# Reading a nanobody interface on a polymerase nucleotidyl transferase domain

The surface this binder covers combines a largely hydrophobic stretch of helix, a neighbouring strand with accessible backbone groups, and flanking lysines and an arginine. It belongs to a bacterial polymerase nucleotidyl transferase domain-containing protein. All structures and binding effects here are predicted in silico, not measured.

Target sequence: MPRLEKREEILEKLGELKPLLKQEYGVVKLGLFGSVAWGDNTEDSDVDILIEVQRPKFTLFDFVGLKQFLEEKLNCKVDLVMERAIKPRLRKSIFSEVIYV

Starting nanobody: QVQLVESGGGLVQPGGSLRLSCAASRSLDDFQAVGWYRQAPGKERESVASHFTYTGPNYADSVKGRFTISRDNAKNTVYLQMNSLKPEDTAVYYCTTVELFSNVLSWGQGTQVTVSS

A model of the two together, with the target as the first chain:
Amino acid sequence: MPRLEKREEILEKLGELKPLLKQEYGVVKLGLFGSVAWGDNTEDSDVDILIEVQRPKFTLFDFVGLKQFLEEKLNCKVDLVMERAIKPRLRKSIFSEVIYV
Amino acid sequence: QVQLVESGGGLVQPGGSLRLSCAASRSLDDFQAVGWYRQAPGKERESVASHFTYTGPNYADSVKGRFTISRDNAKNTVYLQMNSLKPEDTAVYYCTTVELFSNVLSWGQGTQVTVSS
């Protein structure tokens, strides 16, 4: 169960960050998916984070800034995915594994 | 790795129009976001337009109402329609994409737009 320790650490940090992410970036949904979420990660695995943003002017600069902020706070590489950008056919499998905070 | 090729730049008089094209080497469905940035000599890059899939586009205040980002998925091409061009729009324009799951950021070599009398 050692890989579940990373999952729980990431989830706790994301939960603590969520109010700031809403205030600064307009994040209204925040979740963990991928190998870290199901405990099948390596030490070098990227952390897959699902977001939904509600803000009028969210630019690609804002997206990159958010990704970099999360990488700094989590001390790991982050793959950031906008929830609405997921094709409908893929949503069932991804949403079945997502752990929202 | 995606390749992006911008085209459609050129010299145009104030008040004129240009349409920039950005041909991608892969399906636009692979991206969660597309956008356009510009850089004038001696200035930092400026976000011009950003379009996240299913959330609608946004624009810099300096171009709002004059520029329109769009895409043609069948041609794997992103466009920037630029109307009512002004000398301050003179810059190299870059197309940018963000891949959906890998988060790879890509941009092309740029296309020059010059607005002058």

Numbering is sequential along each chain, with no antibody scheme. Edits are always in the binder, whose three variable loops are CDR1, CDR2 and CDR3. Each candidate is built on and compared with the reference, the best design so far, which is initially the starting nanobody.

## 1. S50->R and L100->F

The predicted effect of S50->R in CDR2 with L100->F in CDR3 is that binding gets much weaker. In the reference, S50 hydrogen-bonds to the backbone of target L60, and L100 rests against target A85. Both replacements are bulkier, so crowding is plausible, but the candidate cannot be placed reliably on the target. Neither edit is kept.

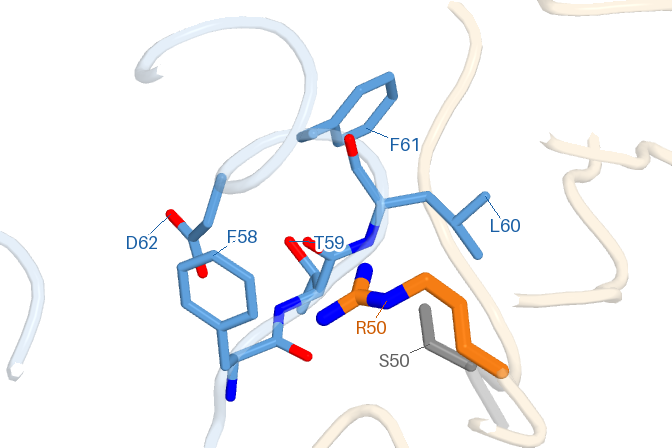
S50->R overlaid on the reference pose near target T59, L60 and F61, with the old side chain gray, the new one orange and target residues blue. The close-ups each come from a single predicted structure, whose polar contacts are dashed; some don't hold up in repeat predictions, and the text doesn't count them.

## 2. N58->D

N58->D in CDR2 is predicted to disfavor binding. Asparagine hydrogen-bonds to the backbone of target F58; aspartate bonds to that of target K57 instead, without forming a salt bridge. Binder T53 also loses target A85 while binder T55 gains target R84, suggesting an unprofitable shift of the loop. The reference stands.

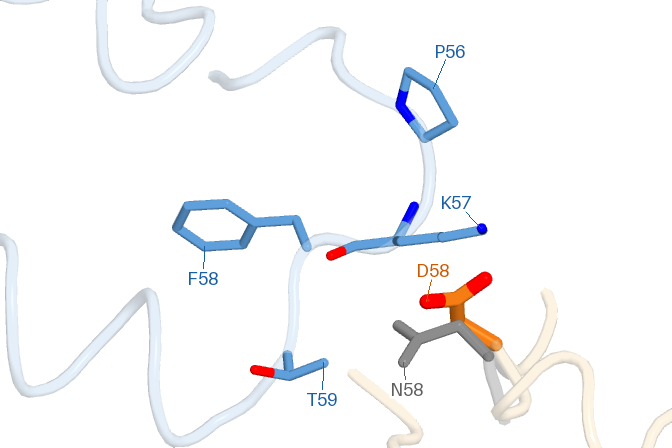
N58->D beside target K57 and F58.

## 3. T55->S

With T55->S in CDR2, the modelled binder appears to bind just as tightly. Either side chain only grazes target R84, so the lost methyl group probably contributes little. The edit is not kept.

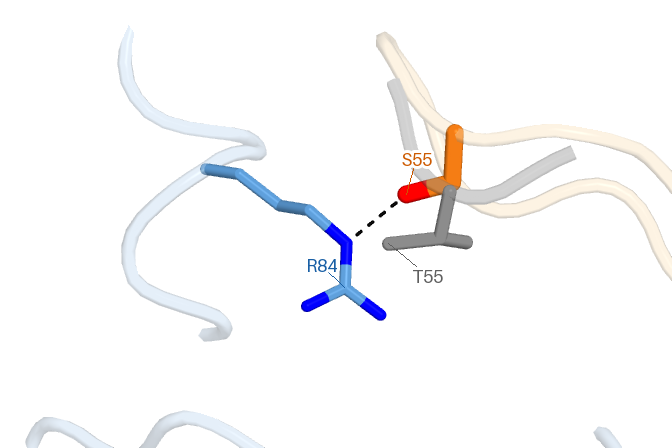
T55->S beside target R84.

## 4. S102->T

Here S102->T in CDR3 is examined. Predicted binding is essentially unaffected. Both residues just brush target D79, and a new salt bridge elsewhere, from binder D30 to target K87, brings no evident benefit. Serine stays.

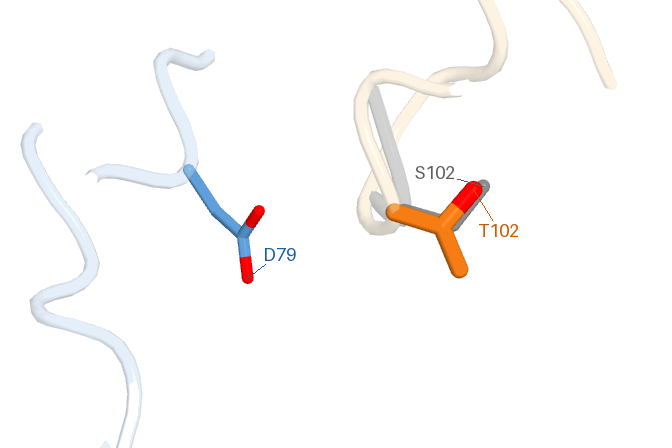
S102->T beside target D79.

## 5. Q32->M, Y54->Q, L100->R and N103->R

The predicted effect of Q32->M, Y54->Q, L100->R and N103->R, spanning all three CDRs, is that binding gets much weaker. No dependable complex emerges, so we reason from the reference. Q32 hydrogen-bonds to the backbone of target L80 and M82, which a methionine side chain cannot replicate. Y54 covers target R84 and A85, and the new arginines would sit near target K67 and K87, risking repulsion. All four are discarded.

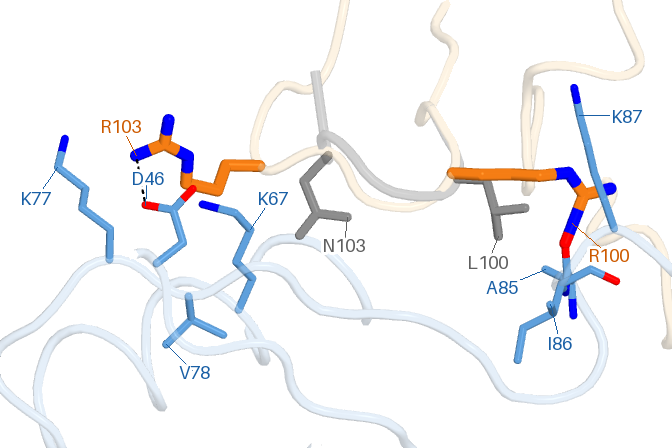
N103->R and L100->R near target K67, A85 and K87.

## 6. N103->G

N103->G in CDR3 favors binding in the prediction. Asparagine contacts target K67, D79 and L80, hydrogen-bonding to the L80 backbone, whereas glycine makes only glancing contact. Its neighbours take over: binder F101 forms a backbone-to-backbone hydrogen bond with target L80, and binder S102 a backbone-mediated bond with target K67. Removing the side chain seems to let the loop settle against the strand. This becomes the reference.

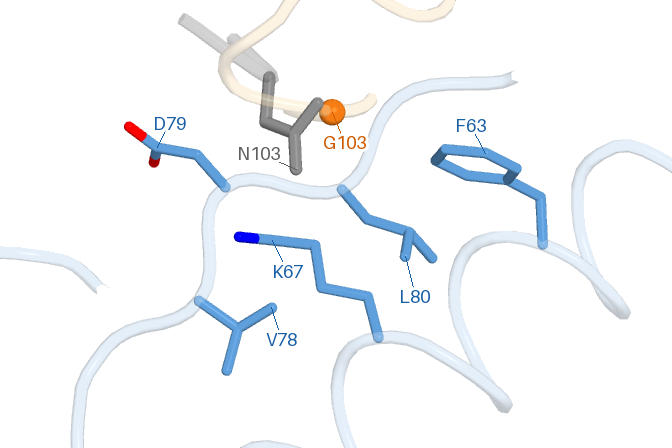
N103->G beside target K67, D79 and L80.

## 7. T97->W and G103->F

With T97->W and G103->F in CDR3, the binder is expected to bind far less tightly. T97 skims target L60, while tryptophan finds no lasting partner. Phenylalanine lies against target F63, V64, K67 and L80, but the hydrogen bonds just gained by binder residues 101 and 102 disappear. The ring may displace the loop, or the tryptophan may disturb its base. Both are dropped.

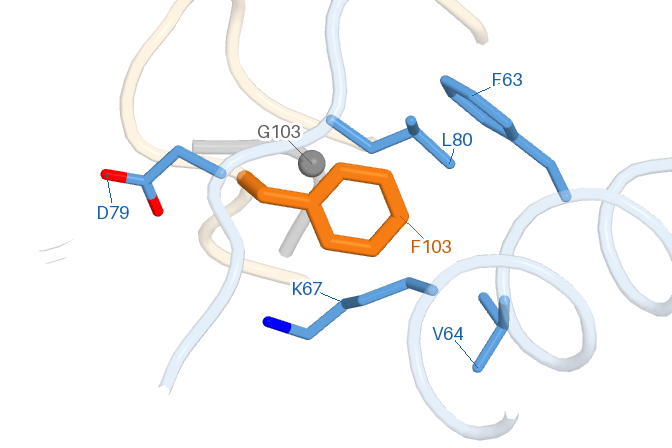
G103->F among target F63, V64, K67 and L80.

## 8. V34->K

Here V34->K in CDR1 is examined. Computed binding is about unchanged. Both residues have only marginal contact with target L60, so the added charge probably points away from the interface. Valine stays.

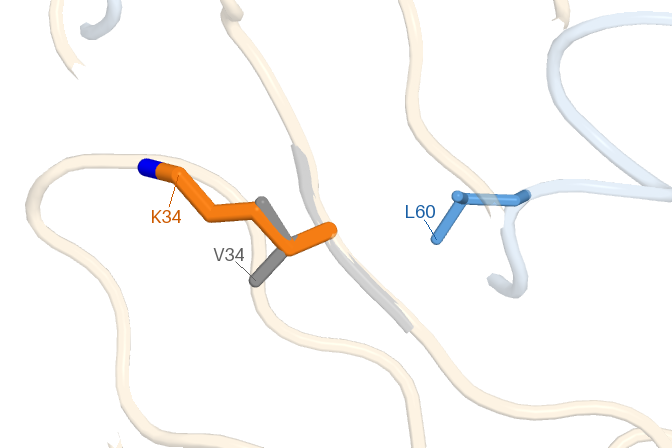
V34->K near target L60.

## 9. V98->I and S102->T

The expected effect of V98->I and S102->T in CDR3 is that binding gets stronger. Isoleucine keeps valine's contacts with target L60 and F63, offering this hydrophobic pair an extra carbon. T102 retains the bond to target K67 and adds a backbone-to-backbone bond with target L80. S102->T alone was neutral, but that was before glycine occupied position 103, so the credit cannot be divided. Both edits enter the reference.

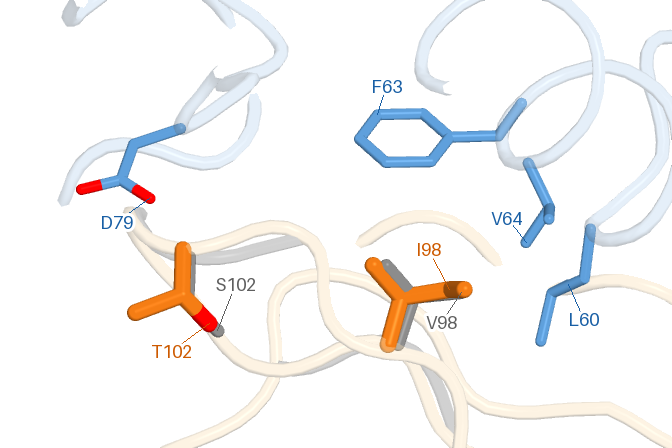
V98->I and S102->T with target L60, F63 and D79.

## 10. S50->T, Y54->G, T96->V and F101->L

Together, S50->T and Y54->G in CDR2 and T96->V and F101->L in CDR3 have a neutral influence on predicted binding. T50 and V96 make firmer contact with target L60. Against that, G54 gives up the tyrosine's cover of target R84 and A85, and L101 loses the phenylalanine's fit against target V81, L90 and I94. Gains and losses may cancel, and the reference is unchanged.

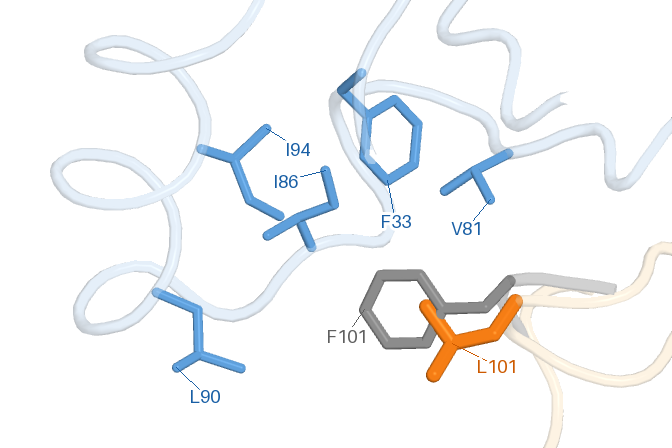
F101->L near target V81, L90 and I94.

## 11. A33->V

With A33->V in CDR1, the modelled binder appears to bind much less tightly. Both residues sit against target L60, but with valine, binder S47, T53 and T102 lose contacts with target T59, A85 and K67, respectively, though others form. Such scattered changes suggest that two extra methyl groups in a snug spot shift the whole binder. Alanine stays.

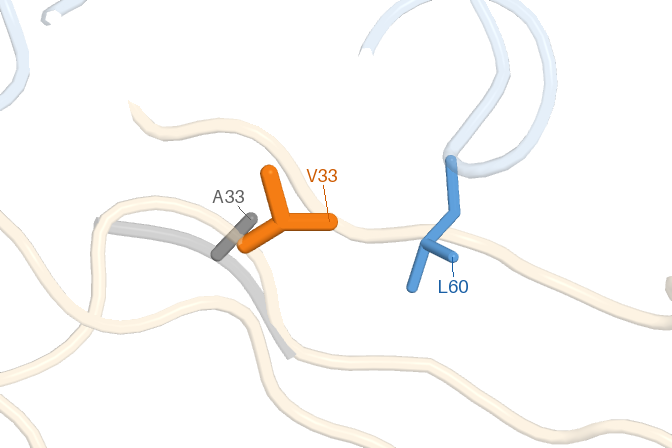
A33->V against target L60.

## 12. H51->V

Here H51->V in CDR2 is examined. Binding is expected to be about the same. Histidine hardly reaches target L60, and valine makes no consistent contact, which suggests a peripheral role. Binder N58 loses its bond to the backbone of target F58 without apparent cost. The edit is set aside.

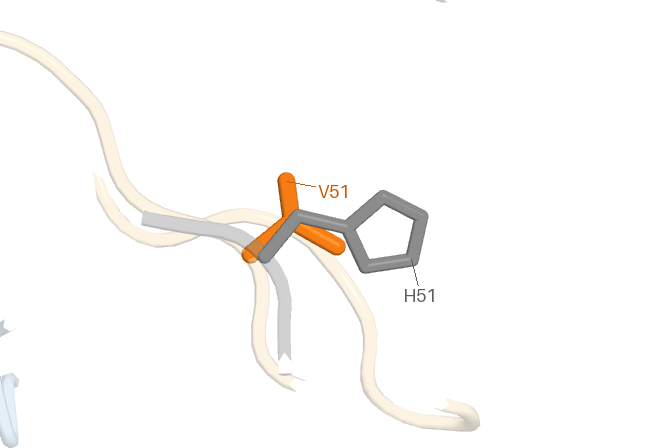
H51->V, with no target residue close enough to be drawn.

## 13. D29->G, A33->V, Y54->R and G103->R

The computed effect of D29->G, A33->V, Y54->R and G103->R is that binding gets far weaker. The complex is too uncertain to read new contacts. A33->V was already costly alone and may suffice as an explanation. The other edits remove an acid near target K87 and place arginines near target R84 and K67, plausibly adding repulsion. None is kept.

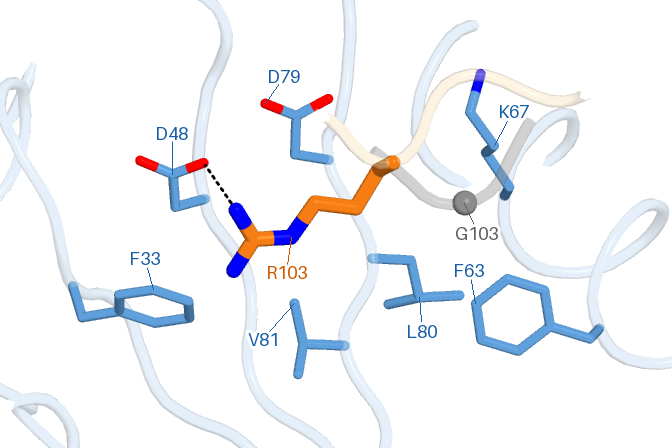
G103->R near target F63, K67, D79 and L80.

## 14. Y54->G, N58->D, I98->L and V104->D

The combination of Y54->G and N58->D in CDR2 with I98->L and V104->D in CDR3 is predicted to favor binding. V104 has no regular partner, whereas D104 forms a salt bridge with target K67; binder D29 gains another with target K87. L98 preserves contact with target L60 and F63, D58 bonds to the backbone of target K57, and G54 only skims target R84.

Charge complementarity is an attractive explanation, but no edit is isolated here, and N58->D alone was unfavorable on the starting design. All four pass into the reference.

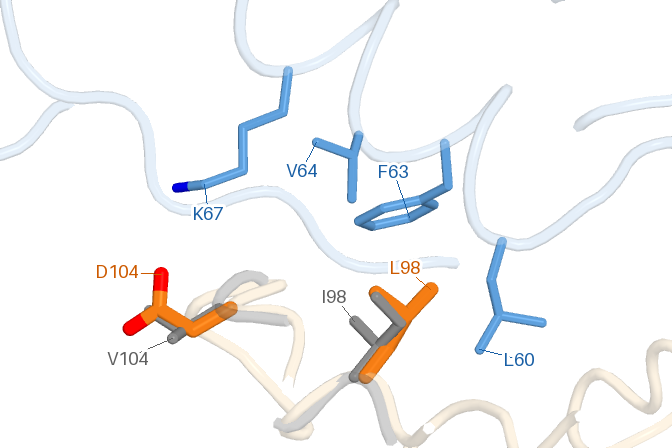
I98->L and V104->D with target L60, F63 and K67.

## 15. G56->P and D58->E

With G56->P and D58->E in CDR2, the binder appears, by computation, to bind just as tightly. Position 56 stays clear of the target. The longer glutamate bonds to the backbone of both target K57 and F58 but no longer nestles against K57, perhaps an even trade. The reference stands.

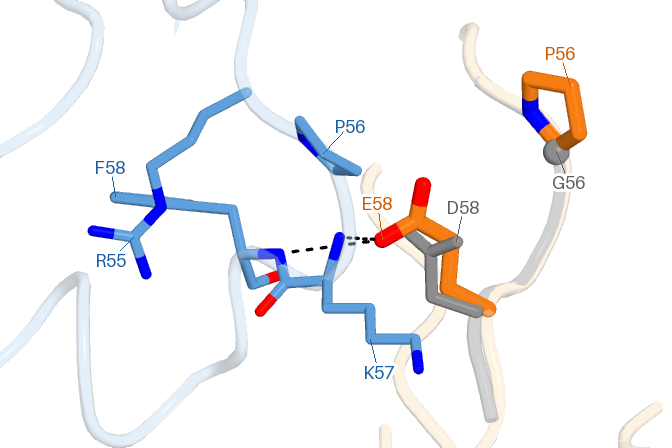
G56->P and D58->E near target K57 and F58.

## 16. T102->S and G103->S

Here T102->S and G103->S in CDR3 are examined. Predicted binding is diminished. T102 touches target D79 and hydrogen-bonds to target K67 and L80; serine holds none of these contacts, while S103 leans on target K67. Since serine at 102 could bond to K67 when its neighbour was glycine, even a small side chain at 103 may unsettle the loop. Both edits are dropped.

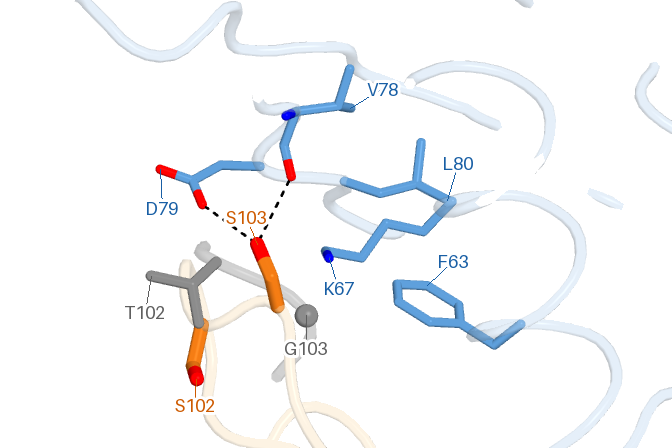
T102->S and G103->S beside target K67, D79 and L80.

## 17. S50->Y, T53->D, Y59->W and T102->N

The predicted effect of S50->Y, T53->D and Y59->W in CDR2 with T102->N in CDR3 is that binding gets weaker. Y50 spreads across target K57 to L60, D53 adds a salt bridge with target K87, and W59 gains a backbone-mediated bond with target K57. However, N102 loses the threonine's contacts with target D79 and L80, and binder F101 leaves target V81. Losses along the strand may outweigh the gains in CDR2. The reference is retained.

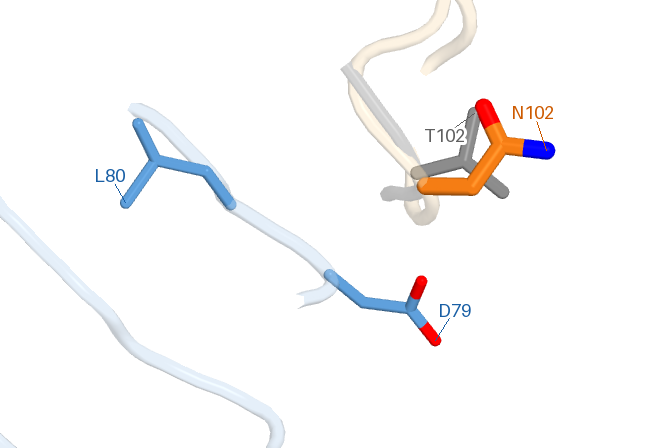
T102->N beside target D79 and L80.

## 18. D29->Y, A33->L, S50->T and F52->Y

D29->Y and A33->L in CDR1, with S50->T and F52->Y in CDR2, strongly disfavor binding in the model. F52 contacts target F58, T59, L60, F63 and M82; tyrosine keeps only M82 and adds R84. Y29 forfeits the salt bridge with target K87, and T50 loses touch with the target. L33 still meets target L60, where valine already seemed too large. Crowding there, or a hydroxyl in the hydrophobic site, could dislodge CDR2. None is carried forward.

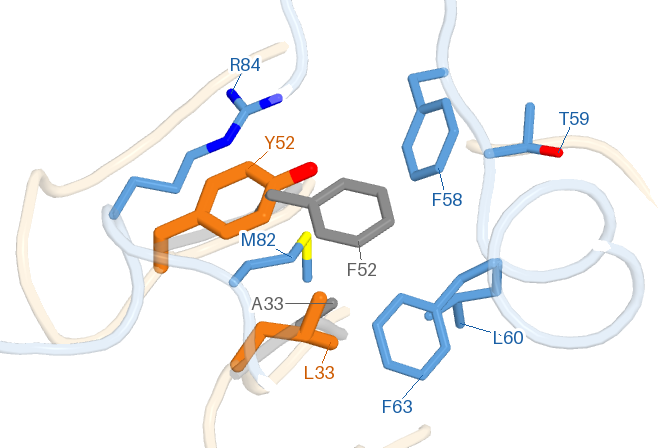
F52->Y and A33->L with target F58, L60, F63 and M82.

## What this target wants from a binder

Candidate 14 is the best design, predicted to bind far better than the start through a confidently modelled interface. It carries Y54->G, N58->D, V98->L, S102->T, N103->G and V104->D.

Final nanobody: QVQLVESGGGLVQPGGSLRLSCAASRSLDDFQAVGWYRQAPGKERESVASHFTGTGPDYADSVKGRFTISRDNAKNTVYLQMNSLKPEDTAVYYCTTLELFTGDLSWGQGTQVTVSS

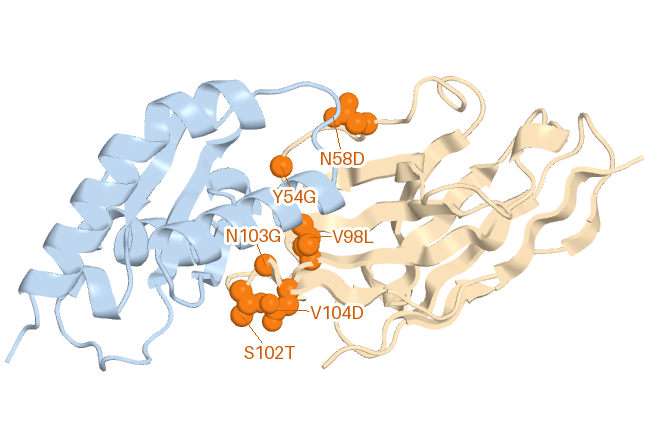
The final complex, with the target pale blue, the binder pale orange and side chains that differ from the start as orange spheres.

The predictions favor a closely fitted hydrophobic centre around target L60 and F63: a small alanine at binder position 33, phenylalanine at 52, and leucine or isoleucine at 98. Binder Y37 covers target F61, and binder F101 meets target V81, L90 and I94, although leucine at 101 was tolerated within a group of edits.

Along the target strand, they favor hydrogen bonds to the backbone of L80 and M82, supplied by binder Q32 and T102, with glycine at 103 apparently making room. At the rim, the best design pairs binder D29, D61 and D104 with target K87, K57 and K67, respectively. Binder positions 34, 51 and 55 tolerate the substitutions tried.

The predictions argue against enlarging binder position 33 or restoring a side chain at 103. Arginines near the target's basic rim also look unwise, though they were only tried alongside other edits. Extra contacts tend not to pay when they come at the expense of the hydrophobic centre or the bonds along the strand.